Nanobody substitutions against a dCMP deaminase family protein

The starting design was a 117-residue nanobody that sat against the strands and adjoining loops of a dCMP deaminase family protein, mainly through CDR1 and CDR2. Structures and shifts in binding were computational predictions, and no measurement confirmed them.

Target sequence: MRSKDPQTQVGSVIVDENHRIVSLGYNGMPRGIDDDNLPWGHGEGLDSKYLYVCHAEFNAVLNVRSGASIEGCTIYSTLFPCNECAKAIIQSGIKEVVYDSDKYADSITTIASKRLFDLAGVKYRQYKGRRPYIQYK

Starting nanobody: EVQLVESGGGLVQPGGSLRLSCAASGGTSRFDIMGWFRQAPGKEREFVAAIFMNVDAYAYADSVKGRFTISADNSKNTAYLQMNSLKPEDTAVYYCAKLNSSGRLDWGQGTLVTVSS

This is the structural model for those sequences.
């Protein structure tokens, strides 16, 4: 049985400097595991689905097509990346994070993420709405 | 649930052009990703093009690059697929898709594109 947690609706999009979508990622089970067949669903301890779910940012970085580069790209995420996703973002060479919500801003993992980004020179900013398109074409 | 209204399919000669439209209504999503997939008879449904409407970023399948252009009118929550230089192998049912709030795709009912002499 699948959890109805709103956090499962989180998505990430990686975009390059030429306005191309390079990758998409969503919260979900690792490849090859059908989350509709989980015997553990929404239980406690080892039965908690959250122990097994891959985060959207993690999946977006790993879903990059063979031969494609995400060096210098921007990642858009619905939530500020957790500390583990921040490490993946930094290691991939992404230069900017645009987040919609930092509702967990006081959590130690979000604070650690911001510290990691500051130390690595990765910029982050809150998404403020759709941008005018016509200025660059 | 999102409702997707497609239009623009039809019969066209090789080398011709068609413009598909997909208007979305209902549902909400923080990130607006719309796109097109197609399915030829006896084949698996395949990706054609997508647009990230929030920043007007896009992706194309290799088979359509340079011939198809995806665009959007954000005020109408509508995506467009301009298909130029059509070939017989582009014949398929074209499905509009939109990312829903659960991170899954919602699908239109499809519109047939036939490229034939």
């Amino acid at each position: 049985m699948r959890s109805k947690d709103p956090q499962t609706q989180v998505g990430s999009v990686i975009v390059d400097e030429n306005h191309r979508i390079v990758s998409l990622g969503y919260n979900g089970m690792p490849r090859g595991i059908d989350d509709d067949n989980l015997p553990w669903g929404h239980g406690e301890g080892l039965d908690s689905k959250y122990l097994y779910v891959c985060h959207a940012e993690f999946n977006a970085v790993l879903n990059v097509r063979s031969g494609a580069s995400i060096e210098g790209c921007t990642i858009y995420s619905t939530l500020f990346p957790c500390n583990e996703c921040a490490k993946a973002i930094i290691q991939s060479g992404i230069k900017e994070v645009v987040y919609d919500s930092d509702k967990y801003a006081d959590s130690i993992t979000t604070i650690a993420s911001k510290r990691l980004f500051d130390l690595a020179g990765v910029k982050y900013r809150q998404y403020k709405g759709r941008r005018p398109y016509i200025q660059y074409k | 649930e999102v409702q997707l209204v497609e239009s623009g399919g039809g019969l066209v000669q090789p080398g011709g052009s068609l413009r598909l439209s997909c208007a979305a209504s209902g549902g909400t999503s923080r990130f607006d990703i719309m796109g097109w997939f197609r399915q030829a008879p006896g084949k698996e449904r395949e990706f054609v093009a997508a647009i990230f409407m929030n920043v007007d970023a896009y992706a194309y399948a290799d088979s359509v690059k340079g011939r198809f252009t995806i665009s959007a009118d954000n005020s109408k929550n509508t995506a467009y697929l301009q298909m130029n230089s059509l070939k017989p192998e582009d014949t398929a049912v074209y499905y509009c898709a939109k990312l829903n709030s659960s991170g899954r795709l919602d699908w239109g009912q499809g519109t047939l594109v036939t490229v034939s002499s």

Numbering is sequential along each chain, rather than following an antibody scheme. The nanobody's Phe31 and Phe52 lay against the target's strands, its Tyr58 made backbone hydrogen bonds to target His19 and Ile21, and its Arg30 formed a salt bridge with target Asp100. Each round modified the nanobody's best sequence so far, called the parent sequence.

Round 1, F52I+D56E, scored far below the parent sequence. In CDR2, Phe52 had covered target Val13, Val15, Ile21 and Tyr76, while Asp56 had rested on target Tyr133. The variant had no reliable pose. Isoleucine may have been a poor replacement for a flat ring, though the substitutions were not tested separately.

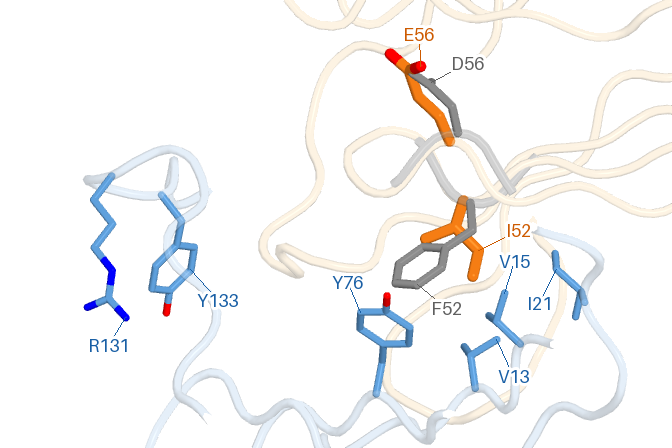
F52I+D56E near target Val13, Val15, Ile21, Tyr76 and Tyr133, with old side chains gray, new ones orange and target residues blue. These views use one predicted model apiece and draw its polar contacts as dashes; the text counts only contacts that most of the models share.

Y58T+S101P, in round 2, was more likely to bind, by the model, and became the parent sequence. Thr58 lost tyrosine's packing on target His19 but kept the backbone hydrogen bonds, which need no ring. In CDR3, Pro101 settled against target Gln9, which serine had only grazed, and the pose shifted. Proline may also have stiffened the loop, but either substitution could have supplied the gain.

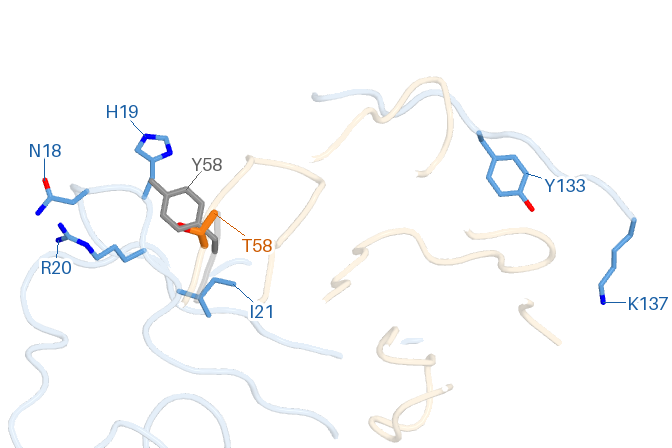
Y58T beside target His19, Arg20 and Ile21.

In round 3, T28S+F52M scored below the parent sequence. Of Phe52's target partners, Met52 retained only Tyr76, suggesting that a flexible chain covered this hydrophobic patch less well than a ring. Ser28 in CDR1 picked up target Pro132, but the nanobody moved and its Ile33 left target Leu24.

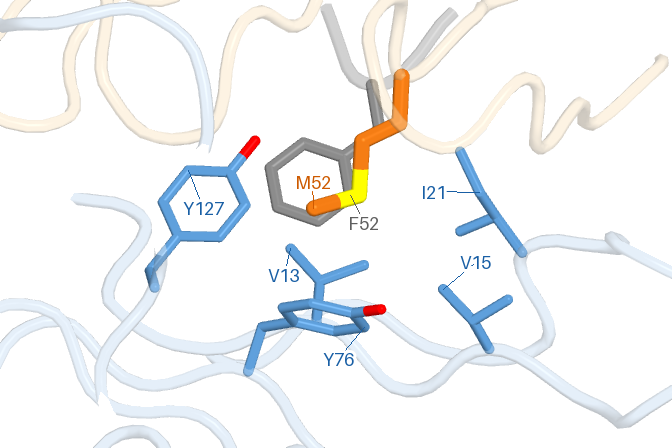
F52M with target Val13, Val15, Ile21 and Tyr76.

Round 4 introduced N54L+L99R, which scored above the parent sequence and was kept. Asn54 in CDR2 had touched target Tyr127 and hydrogen-bonded to it through the backbone. Leu54 packed on both Tyr76 and Tyr127, with a backbone hydrogen bond to target Arg130. Arg99 in CDR3 lay on target Tyr26 as leucine had, and Phe52 lost target Val15. A nonpolar side chain against the tyrosine rings was a plausible, though unisolated, source of the gain.

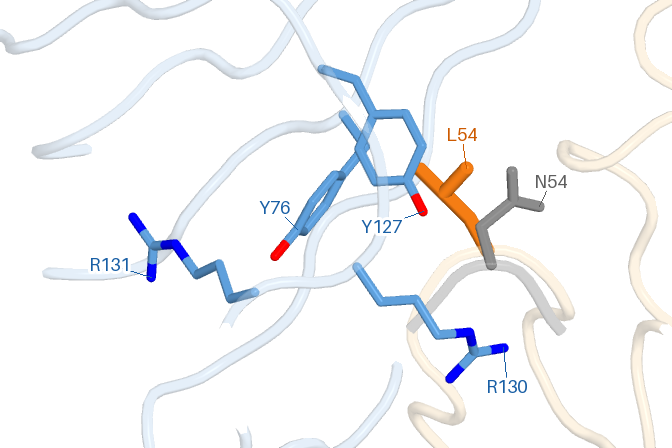
N54L near target Tyr76, Tyr127 and Arg130.

With T58R+N100F in round 5, the nanobody was less likely to bind, by the model. Arg58 preserved the backbone bonds, and Phe100 in CDR3, like asparagine, merely brushed target Tyr26. The nanobody's Phe52 regained target Val15 and its Ala59 reached target Ile21, so the contacts did not explain the decline.

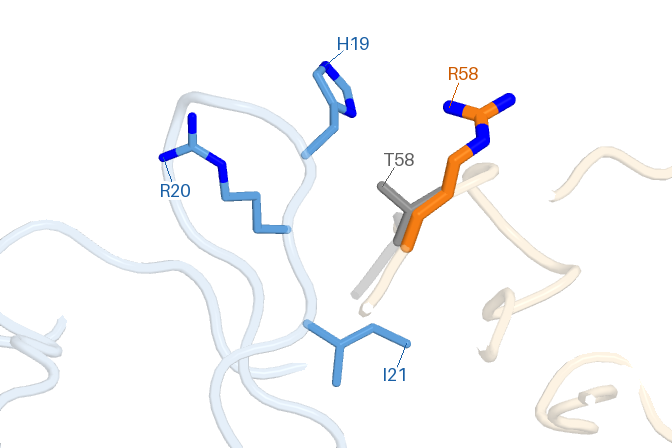
T58R alongside target His19, Arg20 and Ile21.

R30N+I33S+D56N scored far below the parent sequence in round 6. Asn30 still touched target Tyr127 but lost the salt bridge to target Asp100, and Asn56 lost the one that Asp56 had by then formed with target Arg130. Ser33 gave up isoleucine's packing on target Leu24. Removing charge pairs and a hydrophobic contact together probably accounted for the fall.

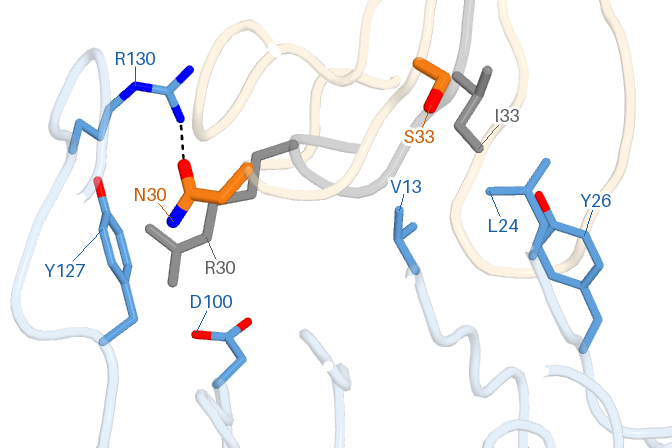
R30N+I33S with target Leu24, Asp100, Tyr127 and Arg130.

Round 7 tried A57W+P101L, which was much less likely to bind, by the model. Ala57 in CDR2 had fitted against target Val15 and His19, and Pro101 had by now been resting on target Thr78. No dependable pose emerged. Tryptophan may have been too large for alanine's space, and leucine may have loosened CDR3.

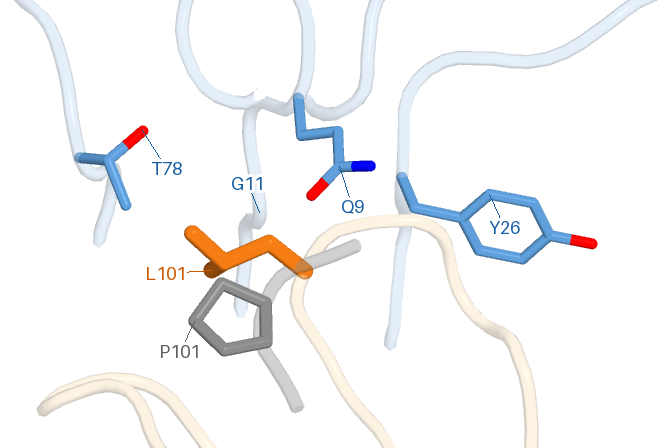
P101L near target Gln9, Tyr26 and Thr78.

F31W+F52N, in round 8, also scored far below the parent sequence and could not be placed with confidence. Phe31 had packed on target Tyr76, Ser77, Thr78 and Asp100, and Phe52 on target Val13, Ile21 and Tyr76. Enlarging one ring while replacing the other with a small polar amide likely disrupted the hydrophobic center of the interface.

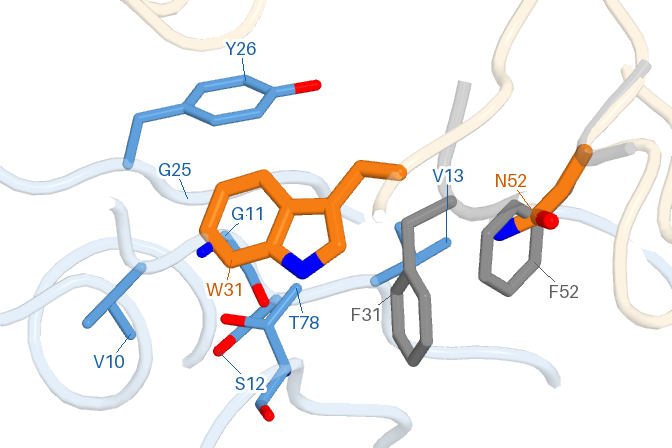
F31W+F52N laid onto the parent's pose, with target Gly11, Ser12, Val13, Tyr26 and Thr78.

In round 9, T58A+G103V fell far below the parent sequence in score. Ala58 kept the backbone bonds, and Val103 in CDR3 packed on target Tyr26, which glycine had scarcely reached. The contacts gave no reason for the drop. Possibly the loop needed glycine's flexibility, or threonine's branched side chain had favored an extended backbone.

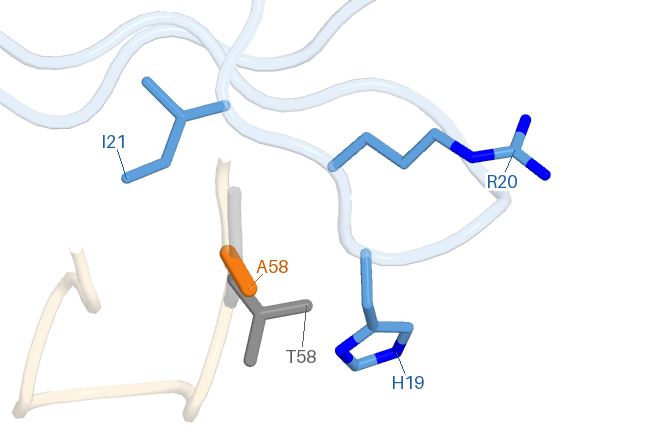
T58A next to target His19, Arg20 and Ile21.

The round 10 pair, P101Q+G103V, was less likely to bind, by the model. Gln101 stayed on target Thr78, and Val103 again met target Tyr26. Since that added contact accompanied a decline for the second time, the loop shape allowed by proline and glycine may have mattered more than extra packing.

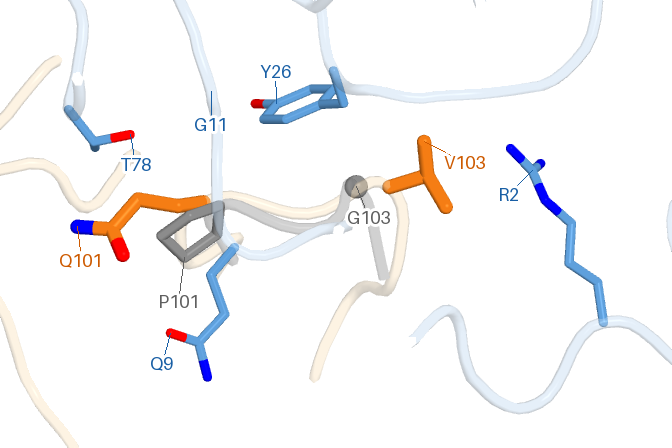
P101Q+G103V with target Gln9, Tyr26 and Thr78.

Round 11 combined F31W+A57P+T58A and scored far below the parent sequence. With no credible pose, it was unclear what became of Phe31's site around target Tyr76 or of the CDR2 contacts at target Val15, His19 and Ile21. Tryptophan might have crowded the former, while proline, which restricts the backbone, might have distorted the hydrogen-bonded stretch beside it.

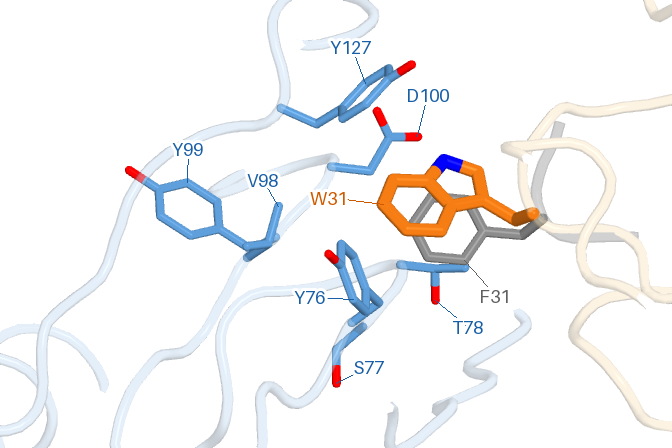
F31W laid onto the parent's pose, near target Tyr76, Ser77, Thr78 and Asp100.

T28N+R30F+A50E, in round 12, was more likely to bind, by the model, and was carried forward. Phe30 gave up arginine's salt bridge but spread across target Tyr76, Ser77, Thr78, Val98, Tyr99, Asp100 and Tyr127. As the pose shifted, Phe31 vacated that area for target Gly11, Ser12 and Val13, so the neighboring rings covered separate patches. In CDR2, where Ala50 had only skimmed target Ile21, Glu50 packed on it and formed a salt bridge with target Arg65. Position 28 made no lasting contact before or after. Both the new ring and the new charge could have contributed.

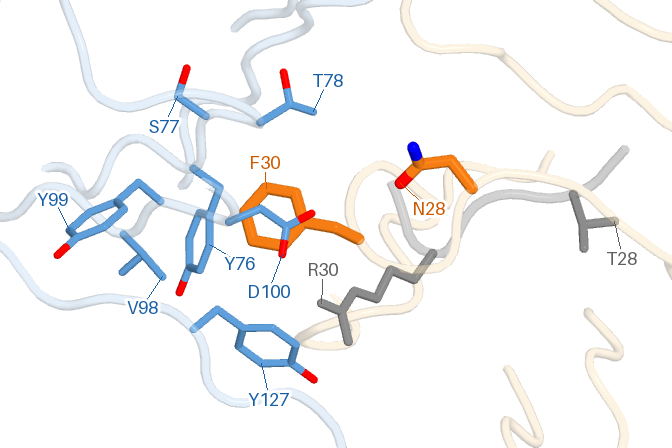
R30F+T28N with target Tyr76, Thr78, Val98, Asp100 and Tyr127.

In round 13, F30L+A59K scored below the parent sequence. Leu30 kept target Asp100 and Tyr127 but otherwise moved toward target Arg131 and Pro132, and Phe31 slid back to target Tyr76 and Ser77. Lys59 in CDR2, like alanine, hardly engaged the target. This suggested that an aromatic ring at position 30 held the new arrangement in place.

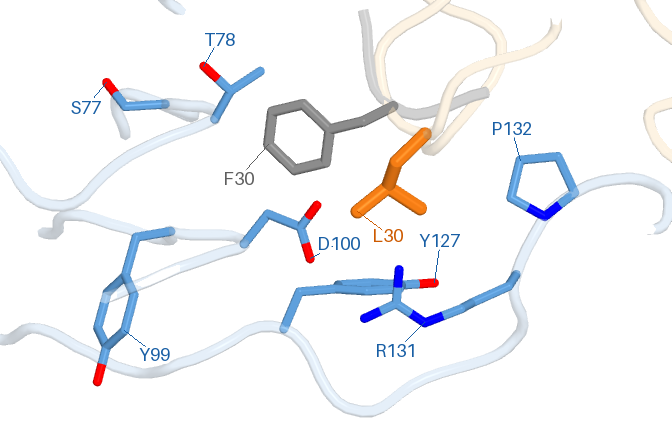
F30L near target Asp100, Tyr127, Arg131 and Pro132.

Round 14, F31H+A57I+S102V, was far less likely to bind, by the model, and yielded no trustworthy pose. Phe31 had lain on target Gly11, Ser12, Val13 and Tyr26, where histidine may have been too polar. Isoleucine added bulk at Ala57's site on target Val15 and His19, while Ser102 in CDR3 had been only marginally in contact. The individual effects could not be separated.

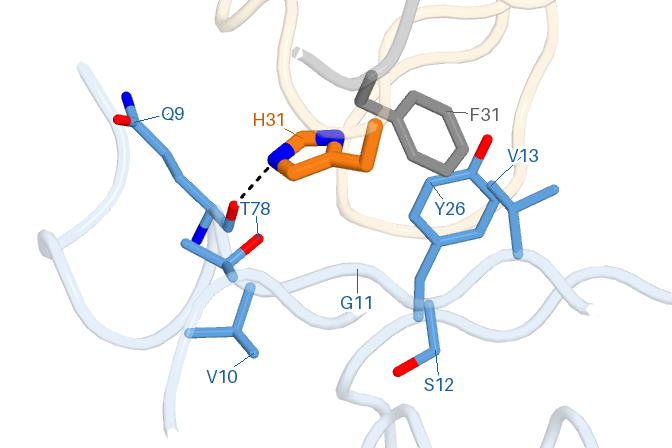
F31H with target Gly11, Ser12, Val13 and Tyr26.

E50A+R104G scored below the parent sequence in round 15. Ala50 lost the salt bridge to target Arg65 and most of the contact with target Ile21, and Arg99 came away from target Leu24. Position 104 in CDR3 had no stable target contact in either form, so losing the glutamate was the likelier cause, although glycine could have altered the loop.

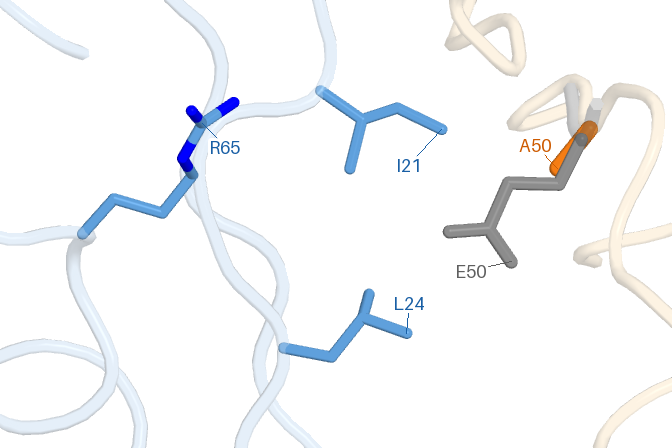
E50A beside target Ile21, Leu24 and Arg65.

The best design overall was that of round 12, which carried T28N+R30F+A50E+N54L+Y58T+L99R+S101P. It scored far above the starting nanobody, and its interface was predicted with confidence.

Final nanobody: EVQLVESGGGLVQPGGSLRLSCAASGGNSFFDIMGWFRQAPGKEREFVAEIFMLVDATAYADSVKGRFTISADNSKNTAYLQMNSLKPEDTAVYYCAKRNPSGRLDWGQGTLVTVSS

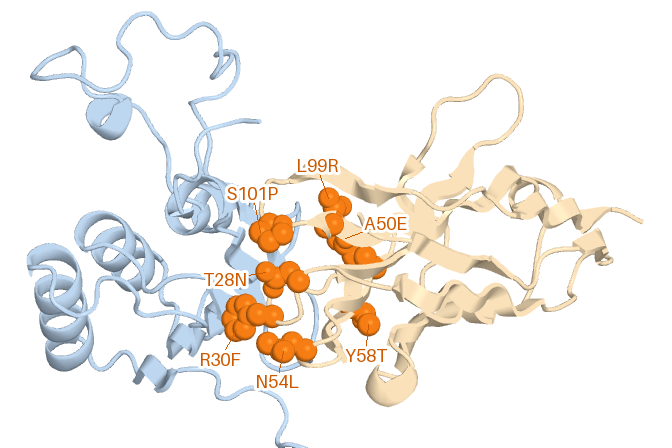
The final complex, with the target pale blue, the nanobody pale orange and side chains that differ from the start as orange spheres.

The predictions favored a nanobody with a core of phenylalanines: Phe30 on the target patch around Tyr76, Val98 and Tyr127, Phe31 on the target strand from Gly11 to Val13, and Phe52 over target Val13, Val15, Ile21 and Tyr76. Around these, they favored a nonpolar Leu54 against the target's tyrosines, an acidic Glu50 facing target Arg65, a small Ala57 against target Val15 and His19, and Thr58 with its backbone bonded to target His19 and Ile21. In CDR3, the preferred design placed Arg99 on target Leu24 and Pro101 on target Gln9, and retained Gly103. The changes to avoid, with the caveat that each was tested alongside others, were replacing any of those phenylalanines, enlarging Ala57, exchanging Thr58 for alanine or arginine, removing the acid at position 50, and giving up the CDR3 proline or glycine.